The target is a CinA family protein from Demequina, and the binder set against it is a minibinder of 73 residues.

Target sequence: MWRPEPAHVIDLARAGGLTLGSAESLTGGALSATITAVPGASDVWRGAVVAYHADVKRDLLGVPAHVLDEVGAVSPDTALAMAQGTRARLGVDIAVSTTGVAGPRAHDGREVGTVFIGVAGPGIARAQEFTFTGDRGAIVRRSVDAALTVFLSAMGGHTAEAPGIGEQL
Starting binder sequence: DEEEIVERVLERLGVDPDDVEFVYPADFVIDIDGEDYIEIILIYKGPDGKRYFRIFKVDEENNLRLVSRVILD

A model of the two together, with the target as the first chain:
């Protein structure tokens, strides 16, 4: 099974003593809803900012206006700025952002299914591009799954110098 | 081949695929440094009954390096 479960994200964050949050555009709050459906999510999940319109990205999350004007809402720079803004606003250890084109039409110079997922955390500031197929619902669902995976990767990377270095496999 | 790499990780760990809760091979392109690698994220139930989270990185010679190990319990 290649699909992450929200419980995996919660369990790992709890084990690491980490707090989490999201900045959501195309997913519209679905990432947060997926997390909060798991009992005990409040141990680690602080919340989400649904920054659907460009004005909200700018005014609430502090995405620079020139980034939005020059590269658009669907870009790695915007995704990273959204994650950084939400991390600061919510005071969480790690924040993940989602922005992309769910369809049915291309948007911001990007084809349908283009999604950027940003992540911000201690020593972490990156965005990753995904290309998903399917209709609007499928693209949103796959964006949620990818965001859960980005959380797992970021939390594992946070402990990259973990005690297991001398243990070769 | 990502599937073959996952199979080698499971064999090396002695983990039955039926005990695996999640596997993700990821190809992360790190922006500034441009470093490409395959990252294996694995969550599984070990023979001791505990649940483990592990991340491995795969180098150009297909060697596996454990970079994260957490007991989820």
């Amino acid at each position: 099974m290649w699909r992450p479960e929200p419980a995996h994200v919660i369990d790992l964050a709890r084990a690491g003593g980490l707090t989490l949050g999201s900045a959501e555009s195309l997913t519209g709050g679905a990432l947060s809803a997926t997390i909060t459906a798991v009992p005990g999510a409040s141990d680690v999940w602080r919340g989400a900012v649904v920054a659907y319109h460009a004005d909200v990205k700018r005014d609430l999350l502090g995405v620079p206006a020139h980034v939005l004007d020059e590269v658009g809402a669907v870009s790695p720079d915007t995704a990273l700025a959204m994650a950084q803004g939400t991390r600061a606003r919510l005071g969480v250890d790690i924040a993940v952002s989602t922005t992309g084109v769910a369809g049915p039409r291309a948007h911001d110079g990007r084809e349908v299914g283009t999604v950027f997922i940003g992540v911000a955390g201690p020593g972490i500031a990156r965005a990753q591009e995904f290309t998903f197929t399917g209709d609007r619902g499928a693209i949103v669902r796959r964006s949620v799954d990818a965001a859960l995976t980005v959380f797992l990767s970021a939390m594992g990377g946070h402990t990259a110098e973990a005690p297991g270095i001398g243990e070769q496999l | 081949d990502e599937e073959e790499i996952v199979e080698r990780v499971l064999e090396r760990l002695g983990v039955d695929p039926d005990d695996v809760e999640f596997v993700y091979p990821a190809d992360f392109v790190i922006d500034i440094d441009g470093e490409d690698y395959i990252e294996i994220i694995l969550i599984y139930k070990g023979p001791d009954g505990k649940r483990y989270f592990r991340i491995f990185k795969v180098d150009e010679e297909n060697n596996l390096r454990l970079v994260s190990r957490v007991i989820l319990d």

Every structure described here, and every rise, fall or tie in the rankings, is a computed estimate and not a laboratory measurement.

What happens if two neighbours in the binder's strand 2 change together, V29Q + I30P? The variant ranks level with the starting design, which therefore stays the working design. Neither V29 nor I30 has a steady contact with the target. Q29 only grazes the target's Q128, and P30 still reaches nothing. With so little contact before or after, a tie is unsurprising.

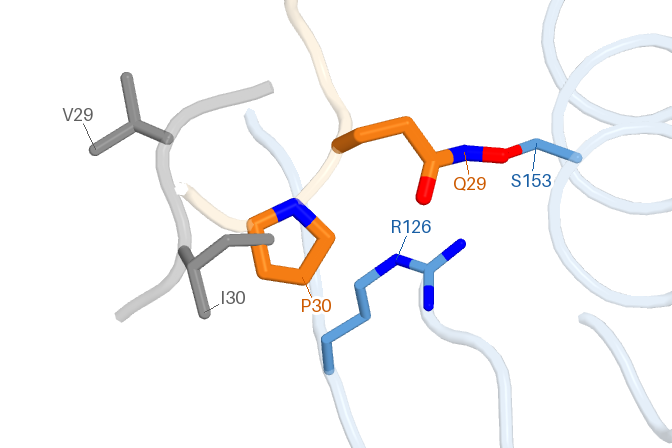
V29Q and I30P near the target's R126 and S153, with old side chains in gray, new ones in orange and target residues in blue. Throughout, dashed lines are the polar contacts of just the one model drawn; the text counts only contacts that most of the models share.

Suppose position 29 takes an aromatic ring instead, and strand 5 changes too: V29F + R65T? This pair ranks higher, and both substitutions are carried forward. F29 lightly touches the target's R126 and Q128, while T65 now rests against G166, where R65 had no steady contact. Nearby, the binder's L64 gains backbone hydrogen bonding and packing with the target's L169, and L66 reaches G164, although R69 gives up its salt bridge with E167. The shorter, uncharged T65 may let strand 5 sit closer, but the two substitutions are not separated.

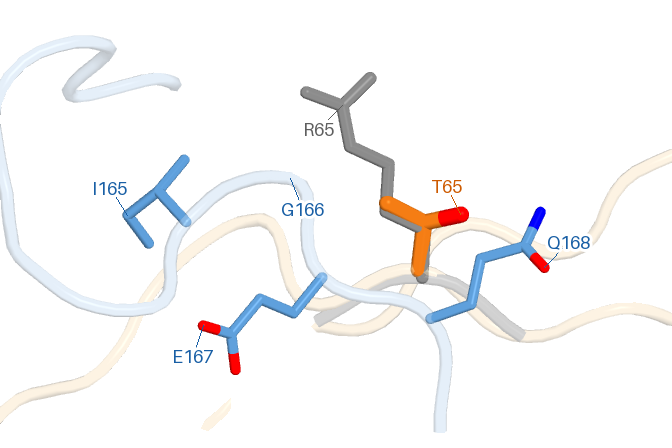
R65T near the target's I165, G166, E167 and Q168.

Can the working design absorb four substitutions across three strands and the new position 29: F22M + F29M + I43T + S68D? It falls far behind in the prediction, and the working design stands. Before the change, F22 in strand 1 covers the target's W2, R3, P4, H8 and L152, I43 in strand 3 packs against H8, and S68 in strand 5 hydrogen-bonds to the backbone of G156. Afterwards the model offers no dependable placement, so no new contacts can be read. Losing aromatic and oily surface while adding a charge probably hurts, but no single substitution can be blamed.

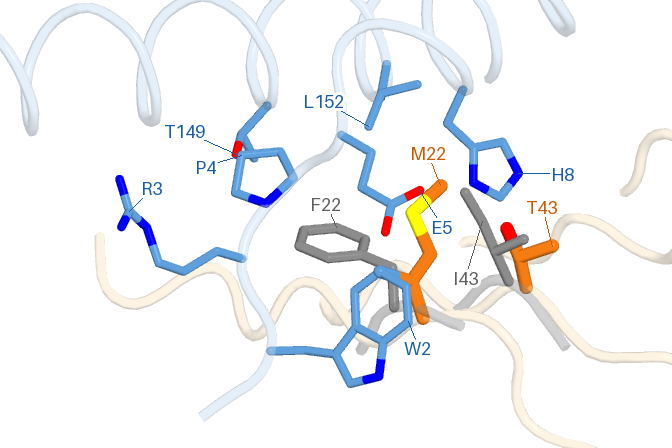
F22M and I43T near the target's W2, R3, P4, E5, H8, T149 and L152.

What if two acids enter the middle of the sheet, I41E + R51E? The modelled interaction gets much weaker, and neither is kept. In the working design, I41 in strand 3 packs on the target's S153, and R51 in strand 4 forms a salt bridge with D11. E51 would set a negative charge where a positive one had met the acidic D11, so repulsion is a likely contributor. The variant's placement is too uncertain to show more.

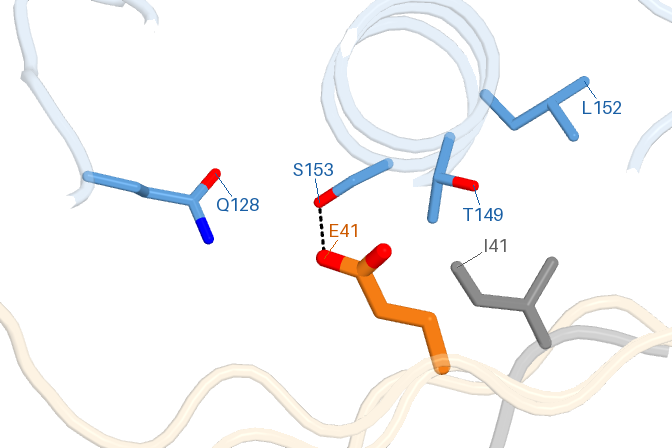
I41E near the target's Q128, T149, L152 and S153.

Does the binder need its acids at positions 3 and 21, or will E3A + E21V serve? The variant ranks lower, so the acids stay. E3, in helix 1, has no steady contact with the target, and nor does A3. E21, in strand 1, hydrogen-bonds to the target's H8. V21 cannot do that with its oily side chain, though its backbone picks up a hydrogen bond to W2. The neighbouring F22 also loses its packing on H8. Weaker engagement of H8 may explain the drop.

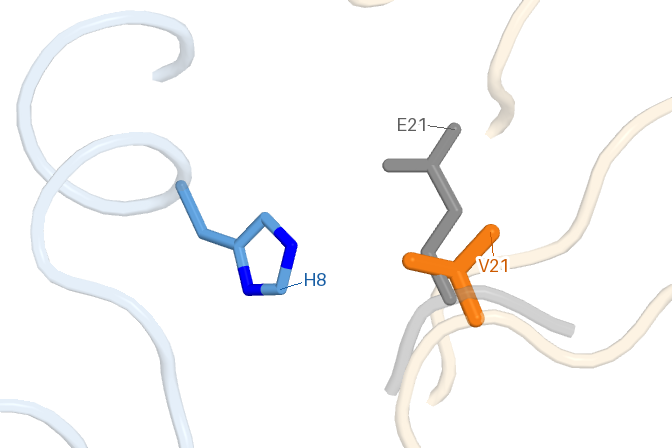
E21V near the target's H8.

Two binder residues, one in helix 1 and one in strand 4, lean on the target's L169; how does R12F + F56L fare? It comes out behind, and both are dropped. R12 and F56 each pack on L169 beforehand, while F12 and L56 have no steady contact. The binder's L64 also lets go of L169, and T65 of G166. R69 regains a salt bridge with E167 and I55 gains packing on S153, yet the prediction still falls. Lost contact around L169 is the likeliest reason, with the two substitutions sharing the blame.

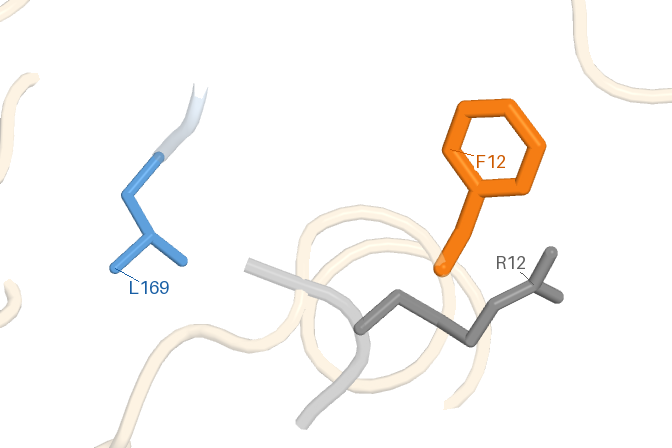
R12F near the target's L169.

And at the binder's far end, what does V6A + L72T do? It ranks lower, and the working design is unchanged. V6, in helix 1, makes no steady contact in either form. L72, in the closing loop, packs on the target's L12, and T72 does not. Threonine is smaller and more polar than leucine, so it probably suits this oily neighbour less well. Elsewhere F22 loses H8 while I43 gains L152.

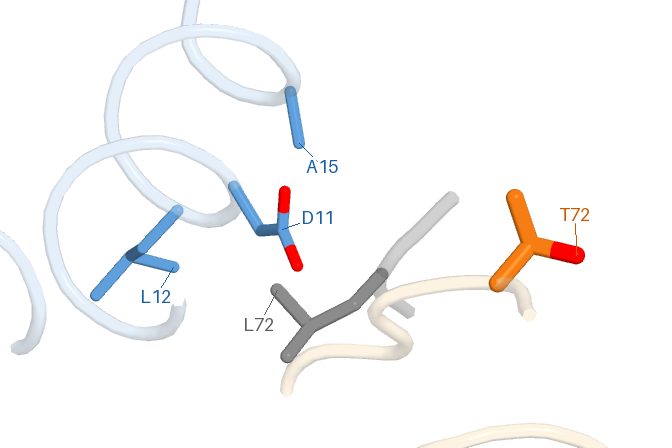
L72T near the target's D11, L12 and A15.

Strand 4 carries an aromatic and an isoleucine against the target; what comes of F53Y + I55L? The variant comes out ahead and becomes the working design. Y53 keeps F53's packing on the target's L12, L152 and G156, and its side chain adds a hydrogen bond to the backbone of L152. L55 holds on to G156 just as I55 did. The polar group that tyrosine has and phenylalanine lacks is a plausible source of the gain, although V20 also gains a backbone hydrogen bond to W2, and I43 reaches L152.

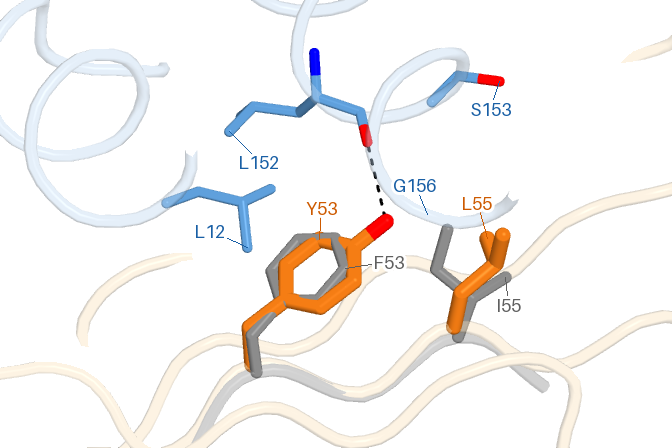
F53Y and I55L near the target's L12, L152, S153 and G156.

Could that same position hold a charge, in I41L + Y53R + R69E? The ranking drops sharply, and all three are set aside. Y53 sits among L12, L152 and G156, I41 packs on L152 and S153, and R69 in strand 5 merely brushes A162, P163 and I165. With no trustworthy placement for the variant, the new contacts stay unknown. A charged R53 beside the target's leucines is a reasonable suspect, but the test does not isolate it.

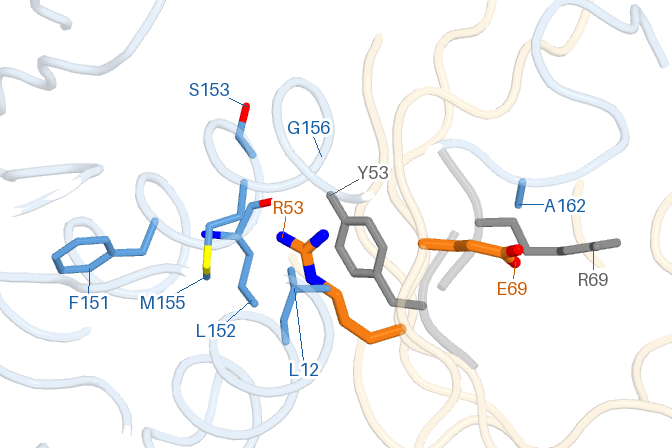
Y53R and R69E, laid onto the earlier design's pose, near the target's L12, F151, L152, S153, M155, G156 and A162.

What if the tyrosine goes back to phenylalanine while strand 5 gains a tyrosine, Y53F + L66Y? The result is a tie, and the working design stays. F53 keeps the packing but loses the hydrogen bond to L152. L66 gives up packing on I165 and backbone pairing with G166 and E167, while Y66 hydrogen-bonds to E167 and packs there. The whole binder shifts: R12 gains a salt bridge with E167, and F28 and I30 find D145 and F130, but V9, F56 and L64 lose contacts with L169. Gains and losses seem to offset each other.

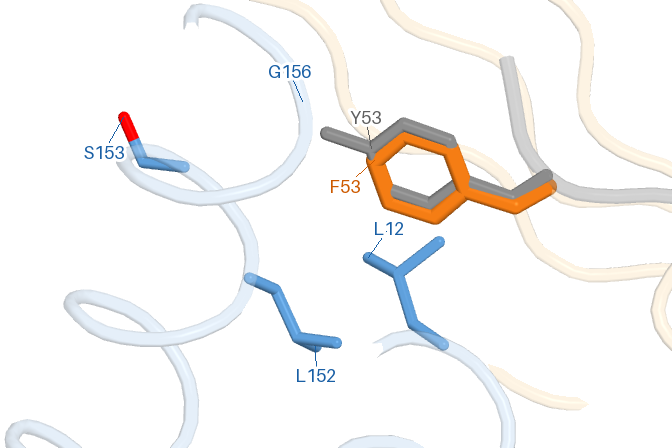
Y53F near the target's L12, L152, S153 and G156.

How much depends on the acid in strand 3 and the leucine in the closing loop: E39S + L72F? The variant ranks about even, so neither is adopted. E39 hydrogen-bonds to the target's S153, which S39 only grazes. F72 keeps L72's packing on L12 and adds D11. The larger oily ring may make up for what is lost at position 39, and small new contacts from F28, I30 and D31 may help too.

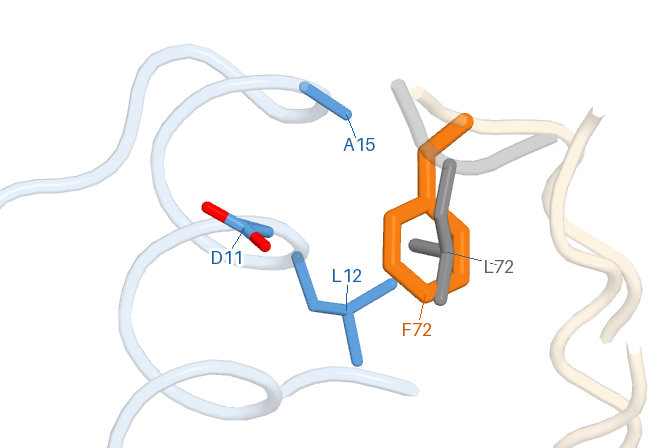
L72F near the target's D11, L12 and A15.

Can oily side chains be traded and added together, F22L + A26L + L64M? This ranks higher, and all three carry forward. L22 keeps W2, R3, P4 and H8 but gives up L152. L26, in strand 1, packs on the target's T149, which A26 did not reach. M64 retains both the backbone hydrogen bonding and the packing with L169. The extra oily surface at position 26 is one plausible gain, but the trio cannot be untangled, and V9 and I43 each lose a contact.

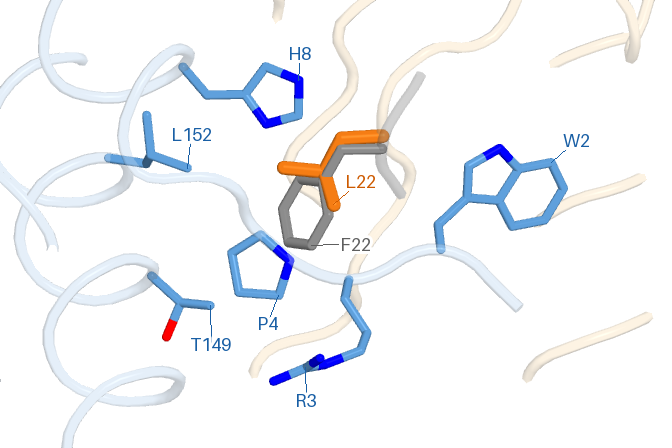
F22L near the target's W2, R3, P4, H8, T149 and L152.

What of a quieter pair, V23I in strand 1 and D36P in strand 3, V23I + D36P? It comes out ahead in the prediction, and both are kept. Yet the contact list hardly explains why: I23 packs on the target's W2 as V23 did, and position 36 has no steady contact in either form. Isoleucine's slightly larger side chain may cover W2 better, but that is only a guess.

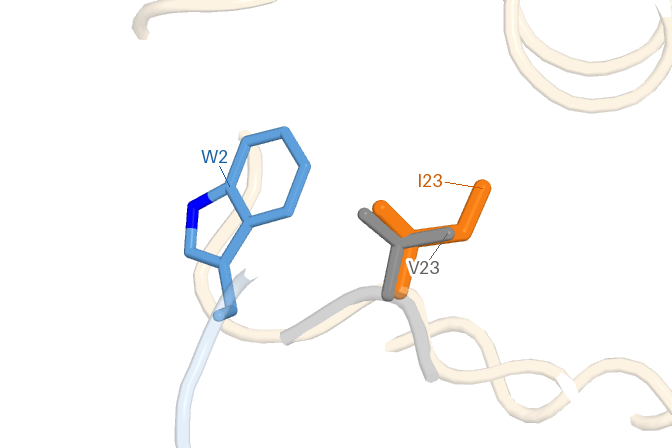
V23I near the target's W2.

Would a polar side chain at 22 and almost none at 66 be tolerated, L22Q + L66G? The modelled interaction gets weaker, and the working design remains. Q22 still packs on W2 and H8 and hydrogen-bonds to the backbone of R3, but loses P4. G66 gives up L66's packing on G164 and I165 and its backbone pairing with G166 and E167, keeping only a light touch on A162. Y24 gains contacts with E5, H8 and L152, which evidently do not compensate. Lost oily surface at both positions is the likely cause.

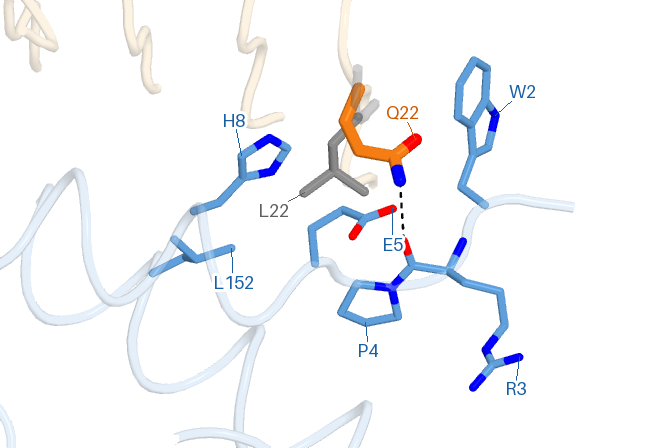
L22Q near the target's W2, R3, P4, E5, H8 and L152.

If R51 matters for its charge, will lysine do, in E39I + R51K? The variant ranks far lower, and neither enters the working design. E39 had hydrogen-bonded to S153, and R51 had bridged to D11. Lysine keeps the positive charge, so charge alone does not account for the fall, and isoleucine cannot replace E39's hydrogen bond. Without a reliable placement, the contacts cannot say which substitution does the damage.

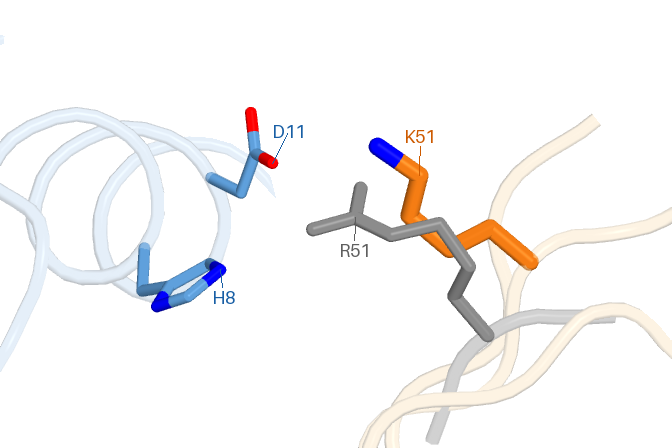
R51K near the target's H8 and D11.

Now four at once along strands 1 and 3: how does E21S + I23V + Y24F + I43Q do? It ranks far lower, and none is retained. Beforehand E21 hydrogen-bonds to H8, I23 packs on W2, Y24 on P4 and T149, and I43 on H8. The variant has no placement worth reading. V23 already served in earlier working designs, so it is an unlikely sole culprit; swapping oily I43 for polar glutamine may matter more, though nothing here proves it.

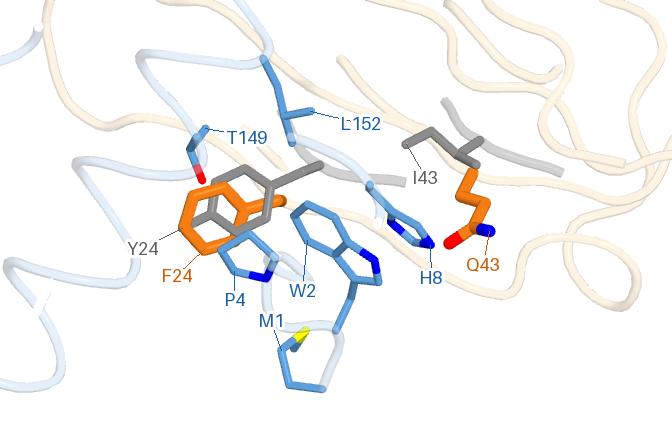
Y24F and I43Q near the target's M1, W2, P4, H8, T149 and L152.

What, then, of E7R + I40V + K45R + F56I, three substitutions away from the target and one against it? The variant ranks higher and becomes the working design. Positions 7, 40 and 45 have no steady target contact before or after. I56 keeps F56's packing on L169, and L13 in helix 1 gains packing there, while E21 loses its hydrogen bond to H8. Preserved oily contact at L169 fits the result, but the contacts do not fully explain the gain.

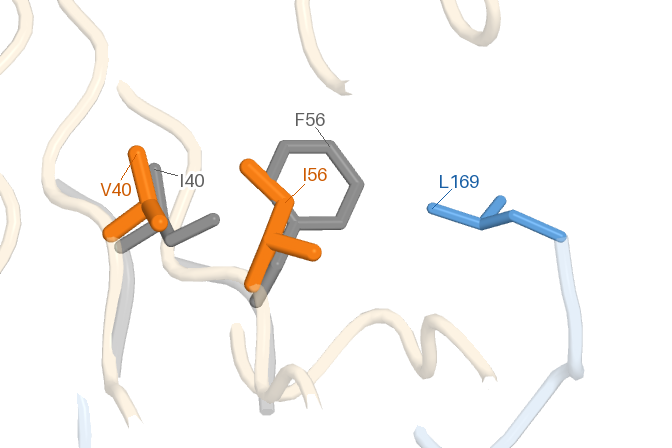
F56I and I40V near the target's L169.

That last variant is the best design overall, and it ranks far above the start in the prediction.

Final binder sequence: DEEEIVRRVLERLGVDPDDVELIYPLDFFIDIDGEPYIEVILIYRGPDGKRYYRLIKVDEENNMTLVSRVILD

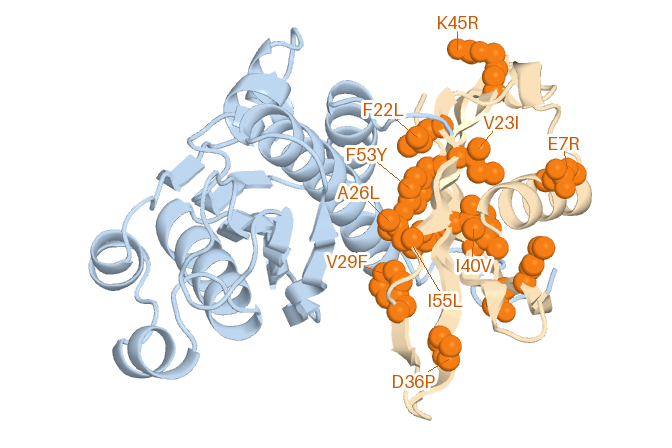
The whole final complex, with the target in pale blue, the binder in pale orange and the side chains that differ from the start shown as orange spheres.

So what does this target seem to want from a binder? The predictions favor oily side chains in strand 1: leucine or phenylalanine at 22, against W2, P4 and H8; isoleucine or valine at 23, on W2; and leucine at 26, on T149. At 53 they favor an aromatic, tyrosine or phenylalanine, beside L12 and G156. At 72, leucine or phenylalanine suits L12.

Around L169, keep R12, an oily residue at 64, and phenylalanine or isoleucine at 56; leucine at 56 appears only in a weaker variant that also lost R12. Leucine at 66 supports the pairing with G166 and E167, and threonine at 65 fits beside G166.

Polar partners count too. R51 meets D11, and both glutamate and lysine there belong to variants that fall far behind. S68 bonds to G156 and T159. E39 bonds to S153, though serine is tolerated alongside L72F. E21's bond to H8 looks helpful but not essential, since the best design does without it.

What is best avoided? The predictions advise against acids at 41, 51 and 68, arginine at 53, polar side chains at 43 and glycine at 66. Most of these were tested in company, so treat each as a caution, not a proven fault.